# A nanobody meets an MqsA family antitoxin

The starting design was a 117-residue nanobody with no settled position on its target, a bacterial MqsA family antitoxin from a type II toxin-antitoxin system. Structures and outcomes alike were computed, with effects on binding inferred from models of the complex rather than measured.

Target sequence: MECVICKHGTTRSDFVTVTLERDNFIVILKQVPADICQNCGEYYLSESVTAEVLQKAEDAVNKGAEVEIIRYVA

Starting nanobody: QVQLAESGGGLVQPGGSLRLSCSASGGTDGIQMMGWYRQAPGKQRELVASIGMGGGGLTNYADSVKGRFTISRDNVEKRVYLEMNNLKPEDTAVYYCNAYRLNKEYWGQGTQVTVSS

Computed backbone of the complex, before any changes:
Amino acid sequence: MECVICKHGTTRSDFVTVTLERDNFIVILKQVPADICQNCGEYYLSESVTAEVLQKAEDAVNKGAEVEIIRYVA
Amino acid sequence: QVQLAESGGGLVQPGGSLRLSCSASGGTDGIQMMGWYRQAPGKQRELVASIGMGGGGLTNYADSVKGRFTISRDNVEKRVYLEMNNLKPEDTAVYYCNAYRLNKEYWGQGTQVTVSS
Repeated sequence: MECVICKHGTTRSDFVTVTLERDNFIVILKQVPADICQNCGEYYLSESVTAEVLQKAEDAVNKGAEVEIIRYVA
Repeated sequence: QVQLAESGGGLVQPGGSLRLSCSASGGTDGIQMMGWYRQAPGKQRELVASIGMGGGGLTNYADSVKGRFTISRDNVEKRVYLEMNNLKPEDTAVYYCNAYRLNKEYWGQGTQVTVSS
């Protein structure tokens, strides 16, 4: 896809580590499928992957953990 | 950095309707998803509804609001709306707009929705 930041690059599919902070809580999701811009290096999650990432972060915060590391299961 | 402004909250009777609006500003290209969360006093913040801001517009709803609430978007202006119908006292909460852009979350200040006779 065309990169939304640099608007000149194309992306390739790969896996990334996503780090999210919510208040005093950090969620790290490993092996998340993403598209990575070959020009600027920014990565992008699909809408469905984004929704899942955000749900996993919400669940972790609601369980009271201060740091949680999760493997994304594709 | 993204700034979010909510509007549309207020006091309404059970069975009534409200429409929440949220506009994003301050570098909105790259917003991947926007949505609404709510938090009632003494309760945890919970997802109410979300909508993808890319081409697909994929929606998600909490089970408690399905069939009563509808999320929609203006992807050009980076605004989202939450139509809340058949409101119940348990919908009383502060409603927060949320945006996910470039792998970071942004939150609005919140707007109070109170469902009471």

Numbering runs sequentially along each chain, without an antibody scheme. All substitutions were in the nanobody's binding loops, CDR1 to CDR3.

## The loops and the target's helix

The first step, Q32S/G54Q/L58I/Y100F, improved the modelled interface and became the current lead. The nanobody now had a defined pose. In CDR1, S32 hydrogen-bonded to the target's helical T50. In CDR2, Q54 and I58 made backbone hydrogen bonds to target E47, and I58 also rested against S48. In CDR3, F100 lay against target V18, L20, L45, T50 and L54, a mostly greasy surface suited to a ring without tyrosine's hydroxyl. No one substitution could take the credit.

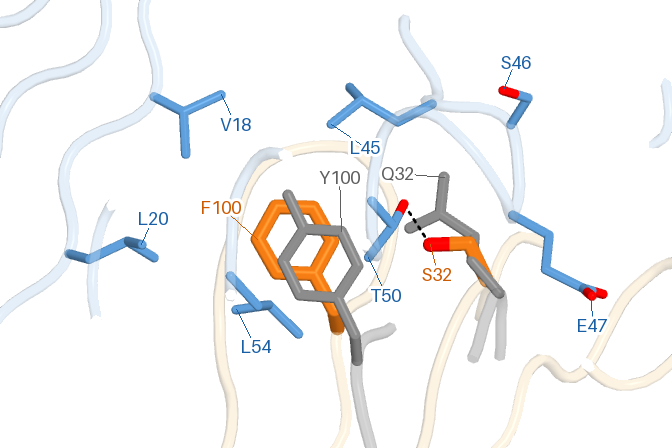
Y100F and Q32S near target V18, L45 and T50, with old side chains in gray, new ones in orange and target residues in blue. These views use one predicted model apiece and draw its polar contacts as dashes; the description keeps to bonds found in a majority of the models.

With I31L/G56E/L102K, computed binding went down. The pose became uncertain. Binder I31 had made no lasting contact, while L102 had touched target I5, Y43 and Y44. G56 had grazed target E47, so a glutamate there may have met charge repulsion.

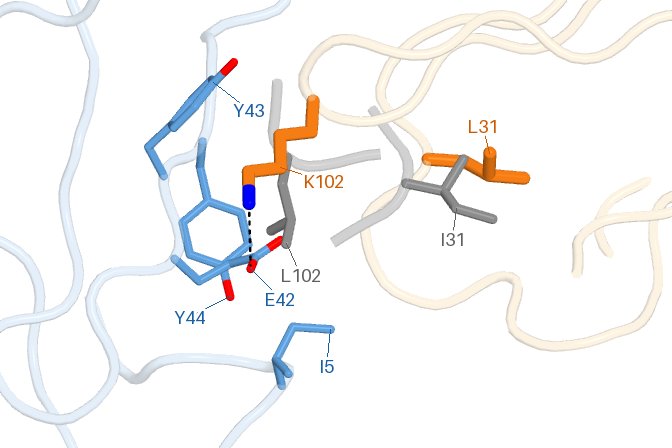
L102K and I31L with target I5, E42, Y43 and Y44.

G55A/R101V/L102K raised predicted affinity, and all three were carried forward. K102 gave up leucine's contacts with the target's tyrosines, but stayed against I5 and formed a salt bridge with E42. Lysine suits such a spot, with a greasy stem and a charged tip. A55 lost glycine's backbone bond to target E47, while neighbouring Q54 gained one to the backbone of target L45 and settled against S46 and E47. V101 made no persistent contact, and F100 moved off target L54.

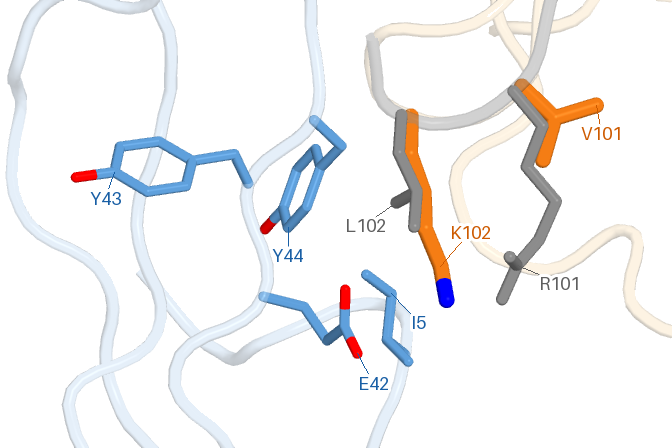
L102K and R101V with target I5, E42, Y43 and Y44.

## CDR1 and its neighbours around T50

The modelled interface deteriorated sharply with G30A/S32T. T32 kept serine's hydrogen bond to target T50, while A30 brushed only I5, where glycine had also brushed V4 and Y44. Elsewhere, binder D29 left target I5 and Q54 lost its hold on L45 and S46, although F100 and N103 gained contacts. The added methyl groups may have nudged the loops out of register.

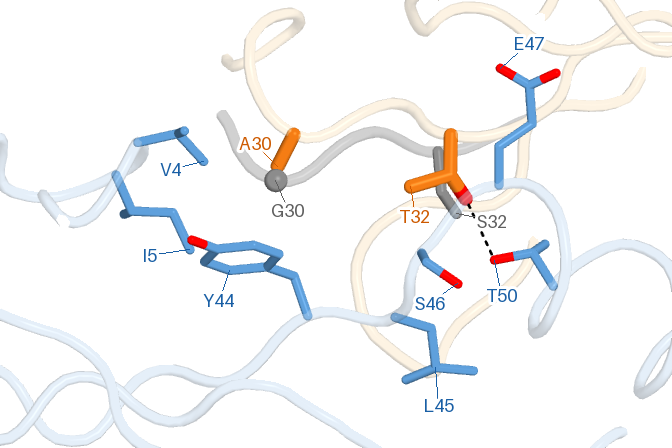
S32T and G30A with target V4, I5, Y44 and T50.

S32Q/Q54G/I58G/K102L underperformed heavily in silico. No reliable pose remained. The step removed the serine at target T50, the CDR2 side chains along S46 to S48 and the lysine at E42, too much at once to assign blame.

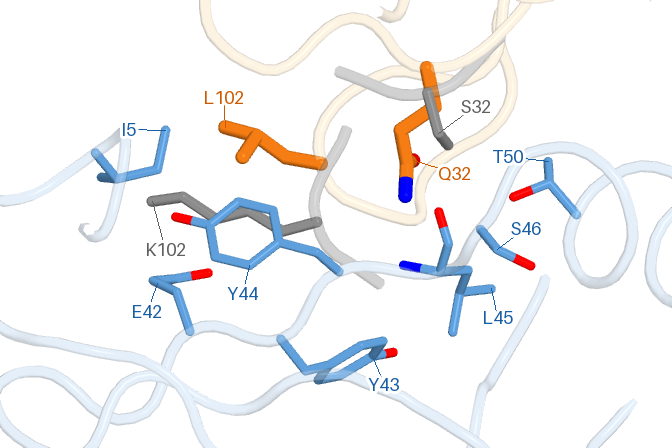
K102L and S32Q with target I5, E42 and T50.

Predicted affinity was also much lower for S32Q/F100Y/K102L. CDR2 was untouched, yet the pose dissolved, so that loop was apparently not enough by itself. Glutamine may have been too long beside target T50, tyrosine brought a hydroxyl to a greasy patch, and leucine could not pair with E42.

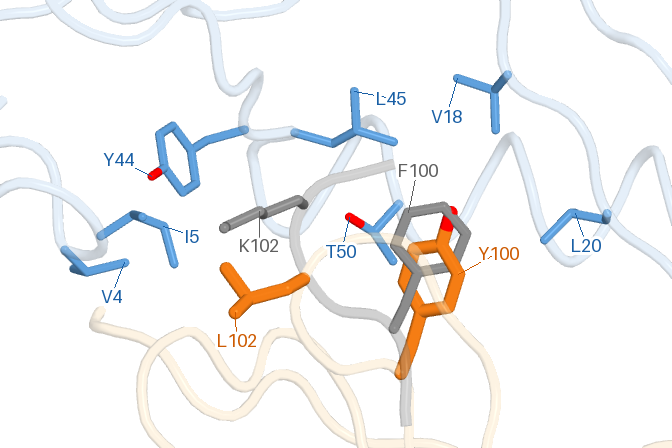
F100Y and K102L with target I5, V18, L45 and T50.

## CDR2 around E47 and the adjoining patches

Q54R/G56P was predicted to weaken binding greatly. The model no longer placed the nanobody with confidence. Q54 had bonded to the backbone of target L45 and E47, and G56 to E47 through its own backbone. Proline has no amide hydrogen to donate and restricts the loop's shape, a cost that a positive charge near E47 may have been unable to offset.

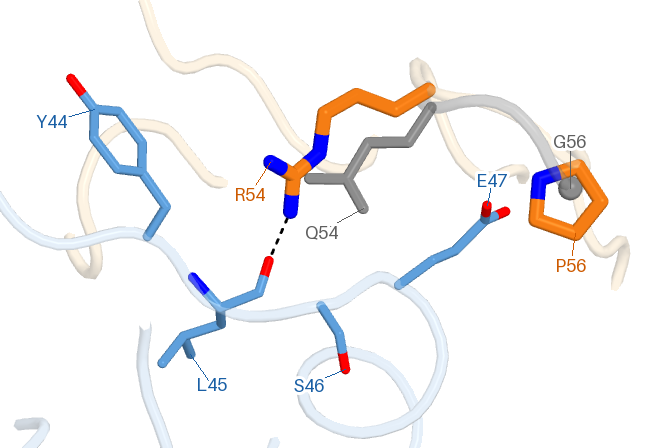
Q54R and G56P with target L45, S46 and E47.

Computed binding fell steeply with G30E/S32G/I58Q, leaving no dependable pose. Glycine removed the hydroxyl beside target T50, glutamine replaced a compact hydrophobe against E47 and S48, and glutamate added charge near V4, I5 and Y44. Any of these could have mattered.

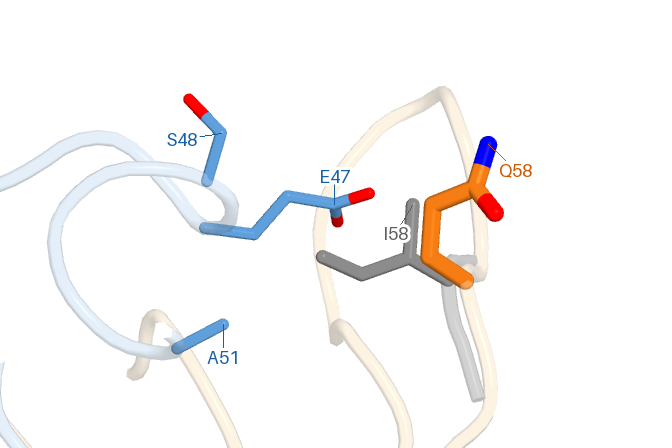
I58Q, laid onto the earlier design's pose, with target E47, S48 and A51.

G57S/F100L made the modelled interface much poorer. The docking became uncertain. Binder G57 had made a backbone bond to target E47, and F100 had covered V18, L45 and T50. Serine may have constrained the loop, or leucine may have been a poor stand-in for a broad, flat ring.

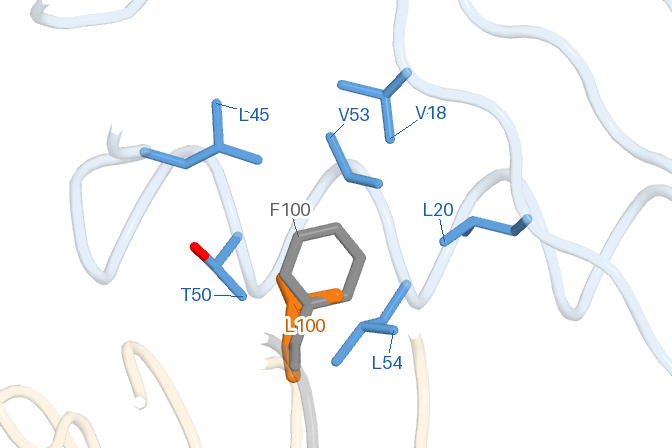
F100L with target V18, L20, L45 and T50.

D29F/G30H/G57R/I58V fell well short of the current lead in silico. Here the pose survived, with R57 and V58 preserving the backbone bonds to target E47. H30 leaned on target V4 and Y44, but F29 only skimmed I5, which D29 had rested against. K102 shifted from I5 to Y43, and F100 gained L20 and L54. Looser contact with I5 may have hurt, though the contacts did not explain so large a drop.

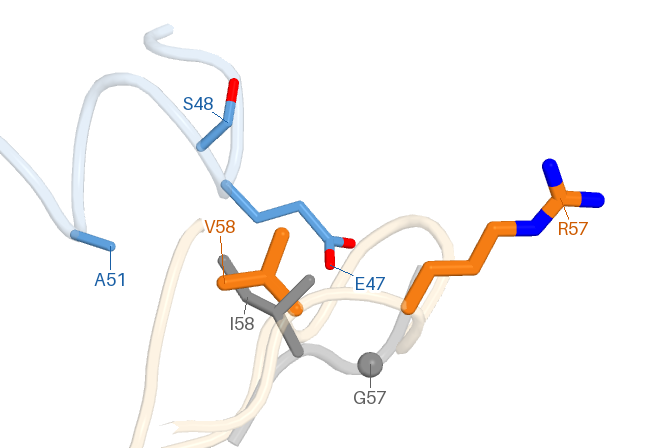
I58V and G57R with target E47, S48 and A51.

## CDR3 along the strands, CDR2 at the helix

Predicted affinity dropped a long way with D29L/G56H/F100I/K102V. The nanobody had no clear placement. Valine could not form the salt bridge to target E42, isoleucine replaced the ring over V18 and L45, and histidine crowded the glycine-rich turn at E47. Extra hydrophobic side chains evidently did not compensate.

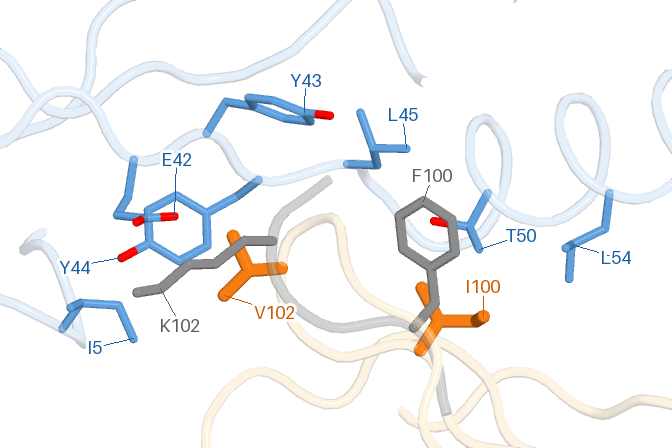
K102V and F100I with target I5, E42, L45 and T50.

G52E/F100H/N103L lowered computed binding severely, and the pose was lost. Binder G52 had lain at the edge of target E47, an awkward place for another acid, and histidine was a more polar ring for the V18 and L45 patch. Whether leucine suited N103's site against target V16 could not be told.

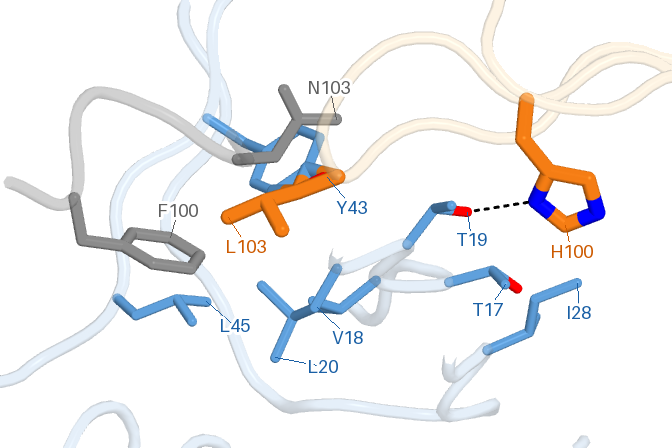
N103L and F100H with target V18, L20, Y43 and L45.

M53N/G56H/K102M was likewise predicted to weaken binding greatly, with no trustworthy pose. Binder M53 and G56 had both bonded to target E47 through their backbones, which the new side chains may have displaced. Methionine kept much of lysine's reach but lacked the charge for E42.

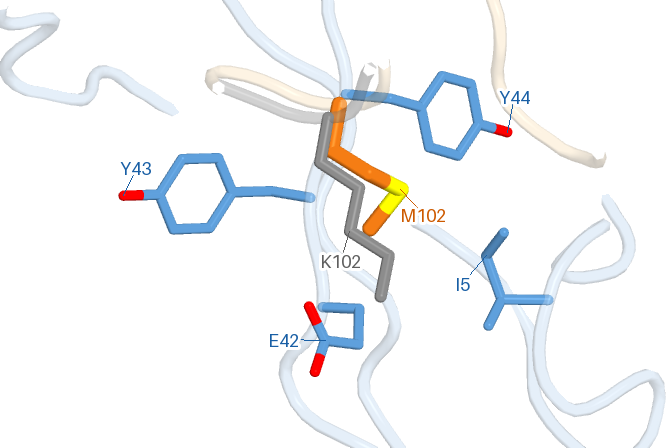
K102M with target I5, E42, Y43 and Y44.

The modelled interface suffered badly under G56F/E105R, and the complex lost its defined arrangement. In CDR3, E105 had rested on target L20 and formed a salt bridge with R22, so arginine set like charges face to face. Phenylalanine also put a bulky ring into the turn at target E47.

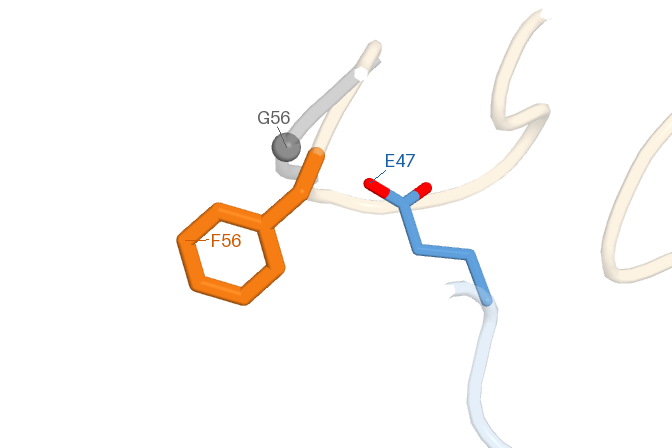
G56F, laid onto the earlier design's pose, with target E47.

## Around I5 and V16

Computed binding went far down with D29G/G30A/S32T. G30A/S32T alone had also fared badly but had kept a pose, and with D29G added even that disappeared. This suggested that the D29 side chain, which touched target I5 in the current lead, helped steady CDR1.

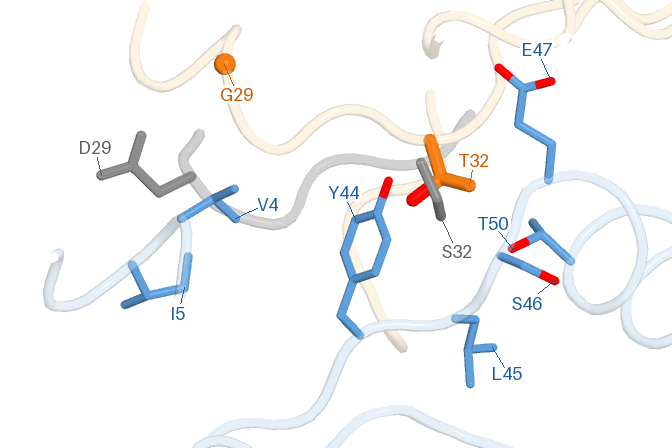
S32T and D29G with target V4, I5, Y44 and T50.

I31L/N103I outperformed the current lead in silico and replaced it. Binder position 31 made no lasting contact with either side chain. N103 had touched only target V16, whereas I103 also reached Y43 and L45. A branched hydrophobe suited that nonpolar patch and was the likelier source of the gain, though it was never tried alone. Both I31L and L102K had now appeared in improved designs, making G56E the main suspect in the second step.

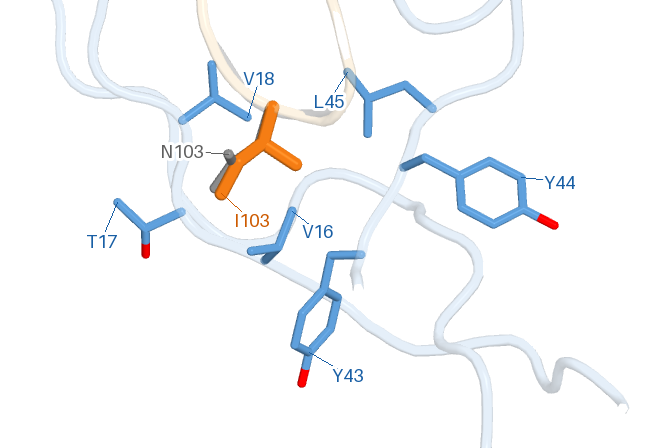
N103I with target V16, Y43 and L45.

## The whole interface

The best design overall carried I31L/Q32S/G54Q/G55A/L58I/Y100F/R101V/L102K/N103I. Its predicted binding was far better than the start's, although confidence in the interface was only moderate.

Final nanobody: QVQLAESGGGLVQPGGSLRLSCSASGGTDGLSMMGWYRQAPGKQRELVASIGMQAGGITNYADSVKGRFTISRDNVEKRVYLEMNNLKPEDTAVYYCNAFVKIKEYWGQGTQVTVSS

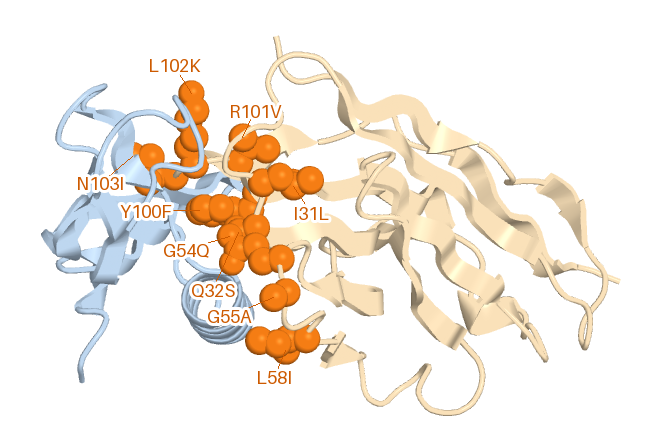
The final complex, with the target pale blue, the nanobody pale orange and side chains that differ from the start as orange spheres.

## What the target wants from a binder

The predictions favored a hydrophobic centre on CDR3, with F100 over target V18, L45 and T50, and I103 against V16, Y43 and L45. Binder M33 added cover on the helix at T50, A51 and L54. Complementary charges surrounded this centre, pairing binder K102 with target E42, E105 with R22, and D29 with K7. The framework contributed too, with Y37 and W107 at target R22, Q39 at D23, and L47 at E58.

At the helix, the models favored a small serine at binder position 32 for T50, and a glycine-rich CDR2 holding E47 through the backbones of M53, Q54, G56, G57 and I58. Glutamine suited position 54, beside the target's backbone, and isoleucine suited position 58.

The predictions argued against replacing G30, G56 or G57, changing S32 or F100, removing the charge at 102, reversing it at 105, or putting acids near target E47. Because substitutions always came in groups, these were patterns across designs rather than verdicts on single residues.